# Nanobody variants against a YCII-related domain-containing protein

Target, a YCII-related domain-containing protein from Actinomycetes: MNHYLLIYGRREGRLLAQEEFRDGRAALRGRFAAEARYADDPDVEVVVLGSRSLEGLKKTHARYFASVQDIAASALR

Starting nanobody (VHH): QLQLVESGGGLVQAGGSMRLSCAASRNFINYEMGWHRQAPGKQRELVAKISGVKTNYADSVKGRFTISRDNTKNTVYLQMNSLKVEDTAVYYCAAQLVSDTRAYWGQGTQVTVSS

Backbone model:
């Protein structure tokens, strides 16, 4: 089970950043940091989603991956 | 370790243009990249930042400055047009993962705008 921290720009209709975590607690800490950074920006959505793979996540949560090539080139961090 | 190196600064007359570059030591696609500046006797301030395709600018530079990034060259740019004397500062490149409160900083490049 992997955890995906997604930073989504509602106005842009695209992911701004994506990070993968194996540890759910690390993902949660990352979510809190991102939420604090974007607290005053209503355009930015911060979410953590669990999935066995990125491919499965793209299938179940397609709205985040409208520009998959821009984000799919991201290194695992 | 992410290392950032700024270049492109120098002396320019008011009304002129200048482009700053910031080369990263590795891929920064998931980082929020930004330019900050610090004038003598003042606190460092955000100038522009970019995450993915989303950009934000300080009010003092809107319409004059443009931040952009080239992920294939691991480089972020700041195009500065219609420069004013008050734009004189050391400009710093910064990178920050959205999940992390710590940022990586370059050593800075001096921009001096003369009247």
């Amino acid at each position: 089970m992997n955890h995906y921290l997604l930073i989504y720009g509602r106005r842009e209709g695209r992911l701004l950043a994506q990070e993968e975590f194996r540890d759910g607690r690390a993902a949660l800490r990352g979510r809190f940091a991102a939420e604090a950074r974007y607290a005053d920006d209503p355009d930015v959505e911060v979410v953590v989603l669990g999935s066995r793979s990125l491919e499965g996540l793209k299938k179940t949560h397609a709205r985040y991956f409208a520009s998959v090539q821009d984000i799919a080139a991201s290194a695992l961090r | 370790q992410l290392q950032l190196v700024e270049s492109g600064g120098g002396l320019v007359q008011a009304g002129g243009s200048m482009r700053l570059s910031c080369a990263a030591s590795r891929n920064f696609i998931n980082y929020e990249m930004g330019w900050h500046r610090q004038a003598p006797g003042k606190q460092r301030e955000l100038v522009a930042k970019i995450s993915g395709v989303k950009t934000n600018y300080a009010d003092s530079v809107k319409g004059r400055f443009t931040i952009s990034r080239d992920n294939t060259k691991n480089t972020v740019y700041l195009q500065m047009n219609s420069l004013k004397v008050e734009d004189t500062a050391v400009y710093y490149c910064a990178a920050q993962l959205v999940s992390d409160t710590r940022a990586y900083w370059g050593q800075g490049t001096q921009v001096t705008v003369s009247s």

The site combined target strands (including Ile7 and Leu16 to Glu19), a helical face (Gly30, Ala33, Ala34, Arg37, Tyr38) and the acidic loop residues Glu12, Asp41 and Asp43. The binder's CDR3 lay against both helix and strands, CDR1 hydrogen bonded to Gln18 and Tyr38, and CDR2 met the acidic patch. Numbering is sequential along each chain and follows no antibody scheme.

All structures, gains, losses and neutral results here are computational estimates, not measurements. Each mutant was made from and compared with the baseline, the best design up to that point.

1. The D100E change was predicted to help binding. In CDR3, Asp100 had made a backbone hydrogen bond to target Arg37, whereas Glu100 only grazed Ala33 and Arg37. Elsewhere, binder Glu32 gained a salt bridge to Arg37, and binder Leu97 settled against target Glu19. The longer side chain kept the negative charge and may have helped indirectly, through these other residues. This mutant became the baseline.

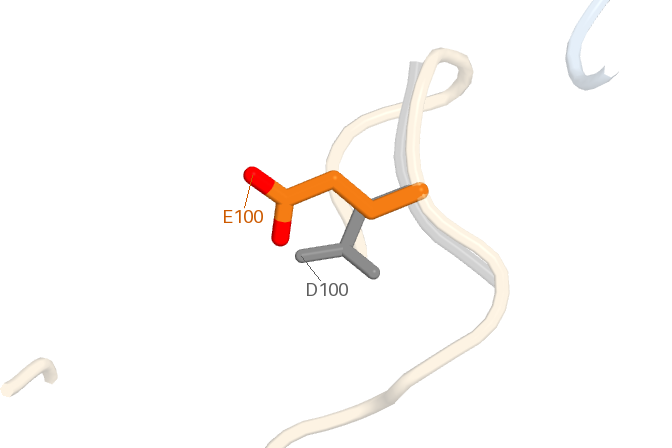
D100E, with the old side chain in gray and the new one in orange; target residues, blue in close-ups, are too distant to be drawn here. Here and below, any dashes link polar atoms that lie close in one sampled model; the text counts only contacts that most of the models share.

2. Relative to the baseline, F28I did essentially nothing to predicted binding. Neither phenylalanine nor isoleucine at this CDR1 position kept up a contact with the target, which probably explains the indifference. Binder Asn30 picked up contact with target Glu19, and the backbone of binder Glu100 bonded to target Arg37, without a net benefit. The baseline kept Phe28.

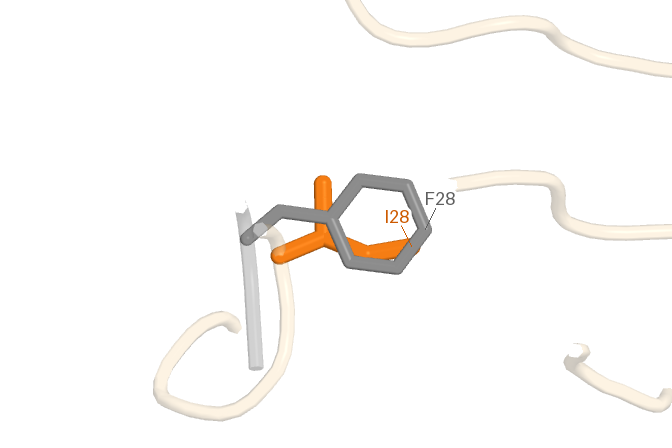
F28I, with no target residue near enough to be drawn.

3. Introducing V98Y increased the binder's predicted affinity. Val98 in CDR3 had rested against target Ile7, Ala34, Arg37 and Tyr38, with a hydrogen bond between its backbone and that of Ala34. Tyr98 lay against Ile7, Ala17 and Tyr38, and its backbone bonded to target Glu19 instead. An aromatic ring plausibly filled the largely nonpolar space between strands and helix better, outweighing the loss of a backbone hydrogen bond between binder Gly52 and target Leu16. The baseline became V98Y/D100E.

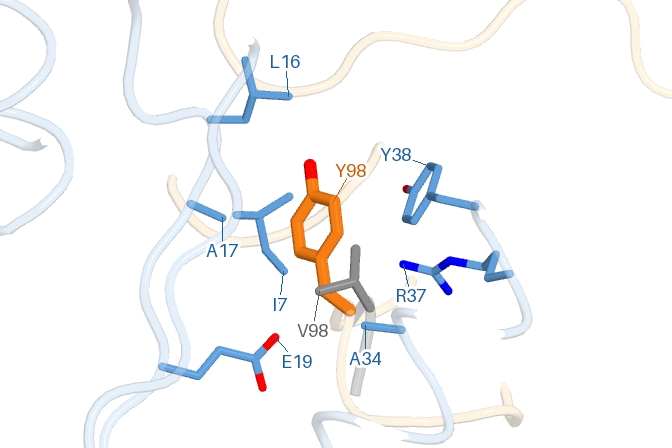
V98Y among target Ile7, Ala17, Glu19, Ala34, Arg37 and Tyr38.

4. The computed effect of V53L on binding was strongly detrimental. Val53 in CDR2 had sat against target Glu12 and Arg14, but the leucine mutant could not be placed reliably on the target. A short, beta-branched side chain may fit this spot better than a longer one. Val53 stayed.

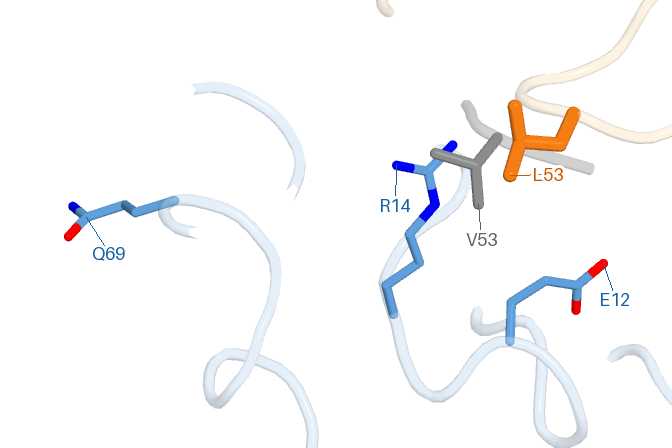
V53L with target Glu12, Arg14 and Gln69.

5. The E32Y change hurt predicted binding badly. Glu32 in CDR1 had both touched and hydrogen bonded to target Tyr38, and with tyrosine no dependable arrangement of the complex emerged. Tyrosine can also form hydrogen bonds, but its bulky neutral ring was probably a poor substitute for a carboxylate that could accept one from Tyr38. The mutation was dropped.

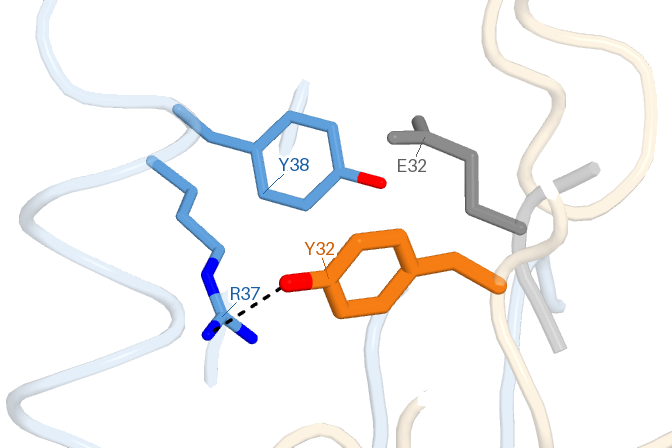
E32Y beside target Arg37 and Tyr38.

6. Compared with the baseline, L97I greatly reduced modelled binding. Leu97 in CDR3 had bridged strand and helix, leaning on target Glu19 while its backbone bonded to target Arg37. The mutant's position on the target was uncertain. Isoleucine matches leucine in size and is similarly nonpolar, so shape was the likelier problem: it branches right next to the backbone. Leu97 was retained.

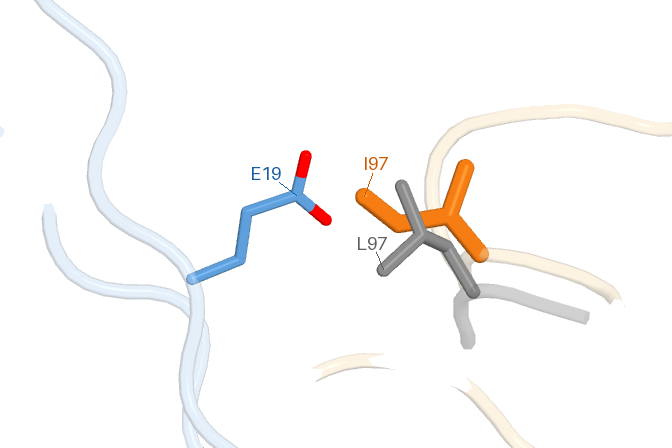
L97I next to target Glu19.

7. Introducing K54Y sharply decreased the expected affinity. Lys54 in CDR2 had formed salt bridges with target Glu12, Asp41 and Asp43 while lying along Glu12, Leu16 and Val44. Lysine suits such a site because its hydrocarbon stem can cover nonpolar surface while its charged tip reaches the acids. The tyrosine mutant gave no trustworthy complex, plausibly because that charge was gone, and it was not kept.

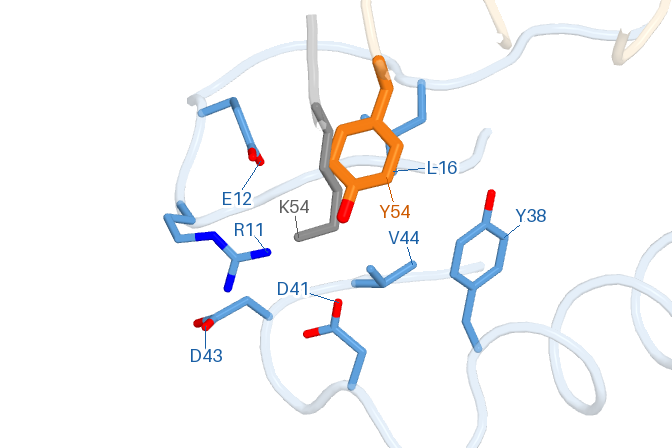
K54Y with target Glu12, Leu16, Asp41, Asp43 and Val44.

8. The effect of E32K on predicted binding was severely unfavorable. The mutation reversed the charge of the CDR1 residue that had bonded to target Tyr38, and the binding mode was left unresolved. Lysine's charged amine cannot accept a hydrogen bond and might also have been repelled by nearby target Arg37. The baseline was unchanged.

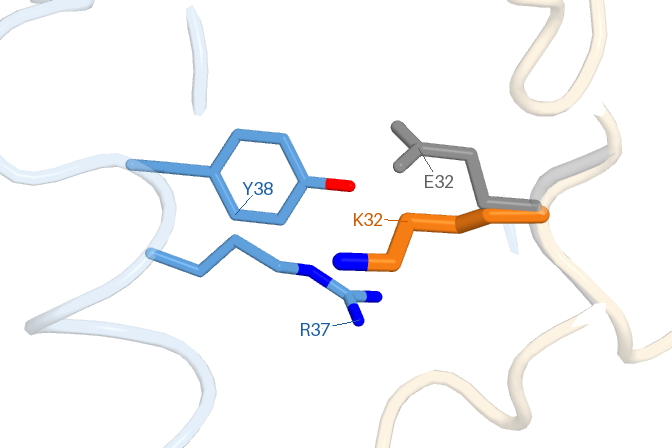
E32K beside target Arg37 and Tyr38.

9. The K49M change was computed to hurt binding greatly. Lys49 in CDR2 had only brushed target Tyr38, yet replacing it with uncharged methionine left no reliable placement for the nanobody. So slight a contact did not explain a loss of this size. Lys49 remained.

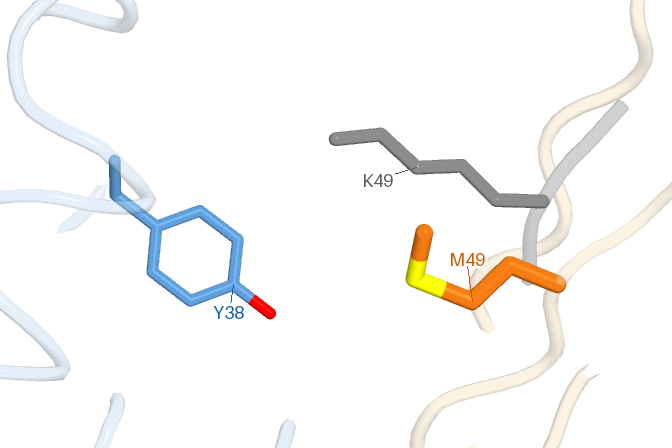
K49M near target Tyr38.

10. Set against the baseline, E32V cut predicted binding steeply. Valine is short and nonpolar, and its side chain could not reproduce the hydrogen bond from binder Glu32 to target Tyr38. No convincing complex was obtained, and Glu32 was kept. With aromatic, positive and small nonpolar replacements all faring poorly, the carboxylate itself seemed to matter.

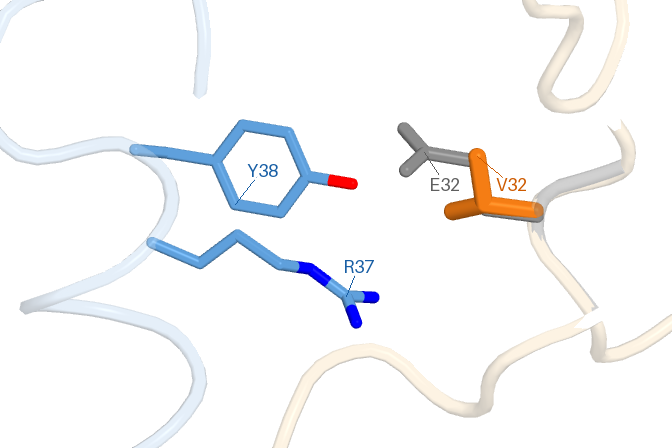
E32V beside target Arg37 and Tyr38.

11. Introducing L97Y lowered the modelled affinity by a wide margin. The mutant could not be positioned with confidence, so it was unclear what became of Leu97's contacts with target Glu19 and Arg37. Together with L97I, this suggested a position sensitive to side-chain shape, which accepted neither different branching nor a large ring. The baseline stood.

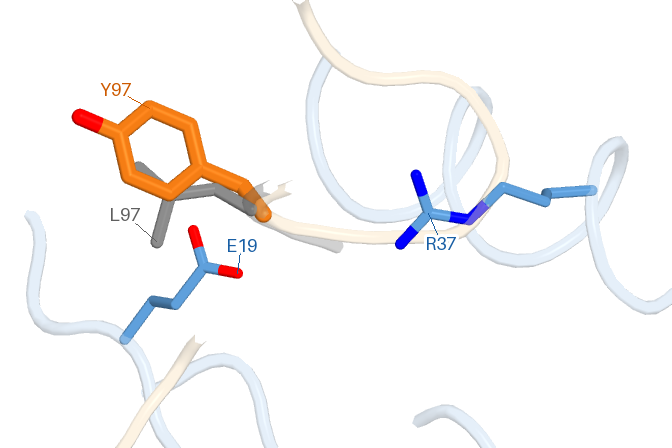
L97Y with target Glu19 and Arg37.

12. The combined effect of F28I/Y98F/R102E on predicted binding was strongly favorable. Phe98 kept the contacts of Tyr98 with target Ile7, Ala17 and Tyr38 and the backbone bond to Glu19, and it recovered the backbone-to-backbone bond with Ala34. Binder positions 28 (CDR1) and 102 (CDR3) had no lasting target contact before or after. Removing the hydroxyl may have suited the nonpolar surroundings of position 98, and the charge reversal at 102 may have acted on the loop or at a distance. F28I alone had been neutral on an earlier baseline, but the other two were not tested separately, so no single mutation could be credited. All three entered the baseline.

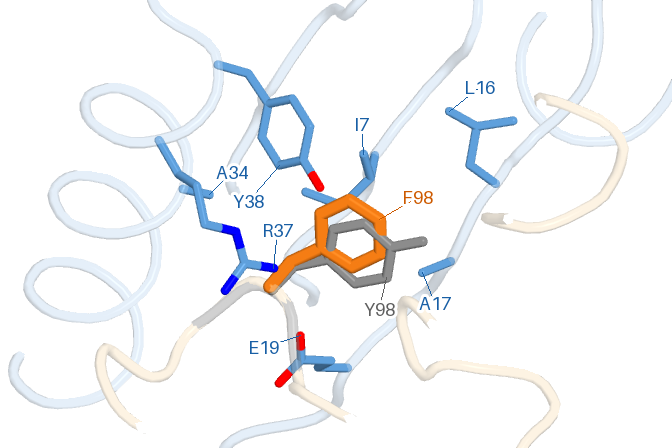
Y98F among target Ile7, Ala17, Glu19, Ala34, Arg37 and Tyr38.

13. The N30Y/Q96Y/S99F changes did heavy damage to predicted binding. In CDR1, Asn30 had lain against target Ala17 and Gln18 and bonded to the Gln18 backbone. In CDR3, Gln96 had touched and hydrogen bonded to target Arg37, while Ser99 had bonded to target Glu19 and sat against Gly30. With aromatic rings replacing these polar side chains, the complex had no well-defined geometry. Crowding and lost hydrogen bonds were plausible causes, though the mutations' separate effects were unknown. None was kept.

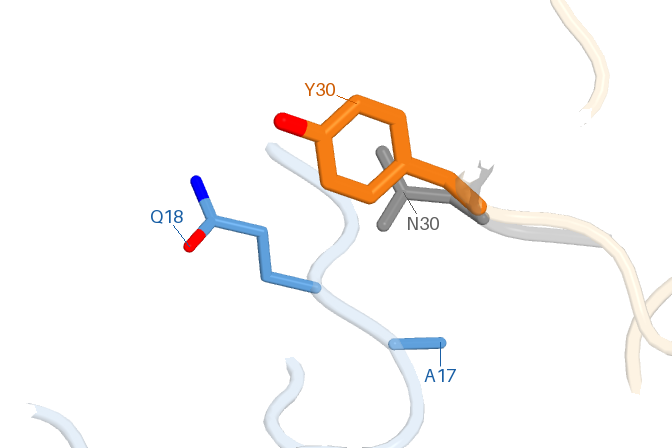
N30Y with target Ala17 and Gln18.

14. Relative to the baseline, Q96W greatly weakened computed binding. Trp96 still lay against target Arg37 but lacked the hydrogen bond that Gln96 had made to it. Further along CDR3, Phe98 lost its backbone bond to target Ala34, and Ser99 lost contact with target Gly30. A new hydrogen bond from binder Ser51 to target Tyr38 did not compensate. The bulky indole probably disturbed the seating of the loop on the helix, and Gln96 was retained.

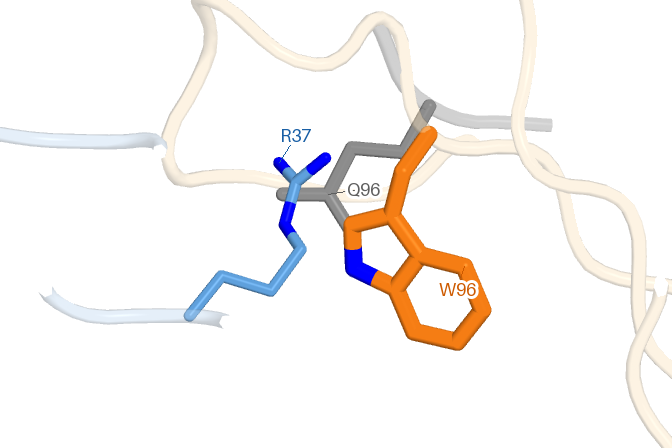
Q96W next to target Arg37.

15. Introducing N30M/V53E/L97Q caused a large drop in predicted affinity. The new contacts could not be determined reliably. Met30 removed the amide that had bonded to the backbone of target Gln18, Glu53 put an acid where valine had touched target Glu12 and Arg14, and Gln97 replaced the nonpolar side chain that had leaned on target Glu19. Any of these could have contributed, and all were discarded.

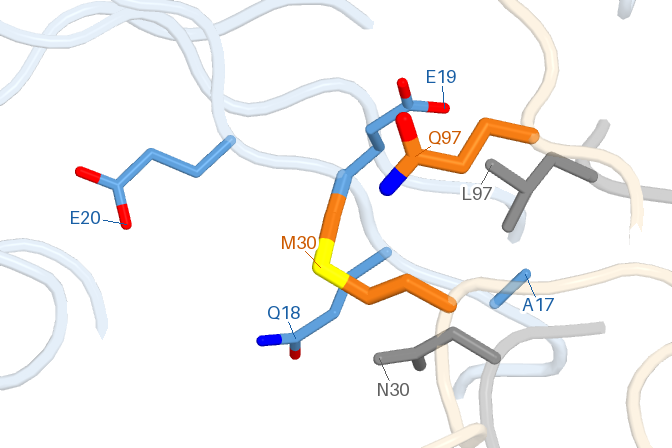
N30M and L97Q with target Ala17, Gln18, Glu19 and Glu20.

16. The modelled effect of L97D/S99Y/T101A on binding was highly detrimental. This CDR3 mutant had no credible placement on the target. Asp97 may have been repelled by target Glu19, and Tyr99 may have been too large for the space serine had occupied by target Glu19 and Gly30. Thr101 had made only glancing contact with target Ala33, although a role for its replacement could not be excluded. The baseline was kept.

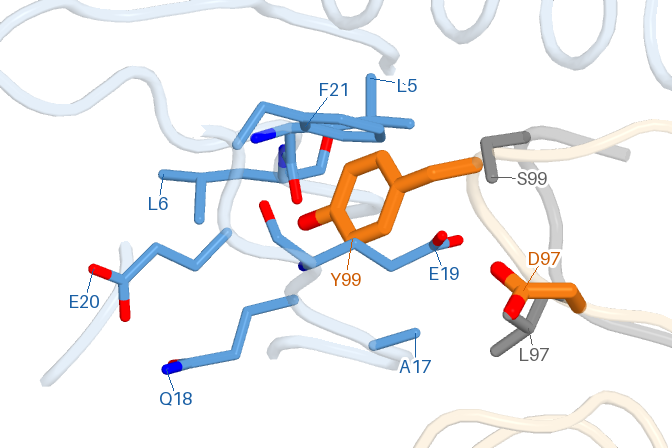
S99Y and L97D with target Leu5, Ala17, Gln18, Glu19 and Phe21.

The best design overall carried F28I/V98F/D100E/R102E relative to the start. It was predicted to bind far better than the starting nanobody, and its interface was modelled with confidence.

Final sequence: QLQLVESGGGLVQAGGSMRLSCAASRNIINYEMGWHRQAPGKQRELVAKISGVKTNYADSVKGRFTISRDNTKNTVYLQMNSLKVEDTAVYYCAAQLFSETEAYWGQGTQVTVSS

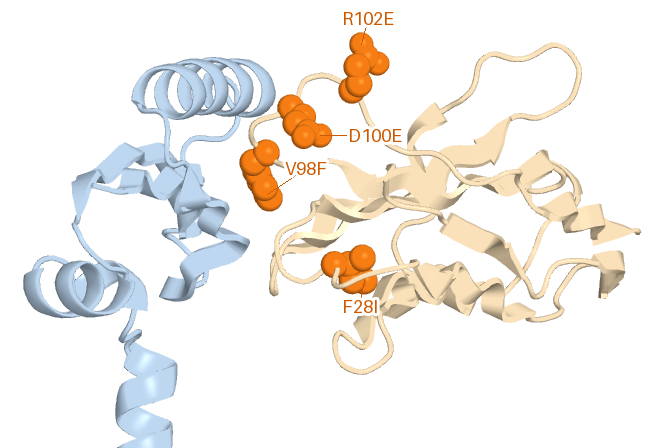
The whole final complex, with the target in pale blue, the binder in pale orange and the side chains that differ from the start as orange spheres.

Taken together, the predictions favored a CDR3 that spanned the target's helix and strands, with an aromatic ring at binder position 98 against target Ile7, Ala17 and Tyr38. The best design had phenylalanine there. Around it, they favored a hydrogen-bonding glutamine at 96 facing target Arg37, leucine at 97 against target Glu19, and glutamate over aspartate at 100. Outside CDR3, they favored a carboxylate at 32 for target Tyr38, a compact valine at 53, lysine at 54 for the target's acidic patch and, for unclear reasons, lysine at 49. The binder's small polar Asn30 and Ser99 bonded to target Gln18 and Glu19 and appeared worth keeping, though they were only changed in combinations. The changes to avoid, by these predictions, were extra bulk at 53, 96 or 97, altered branching at 97, and loss of the existing charge at 32, 49 or 54.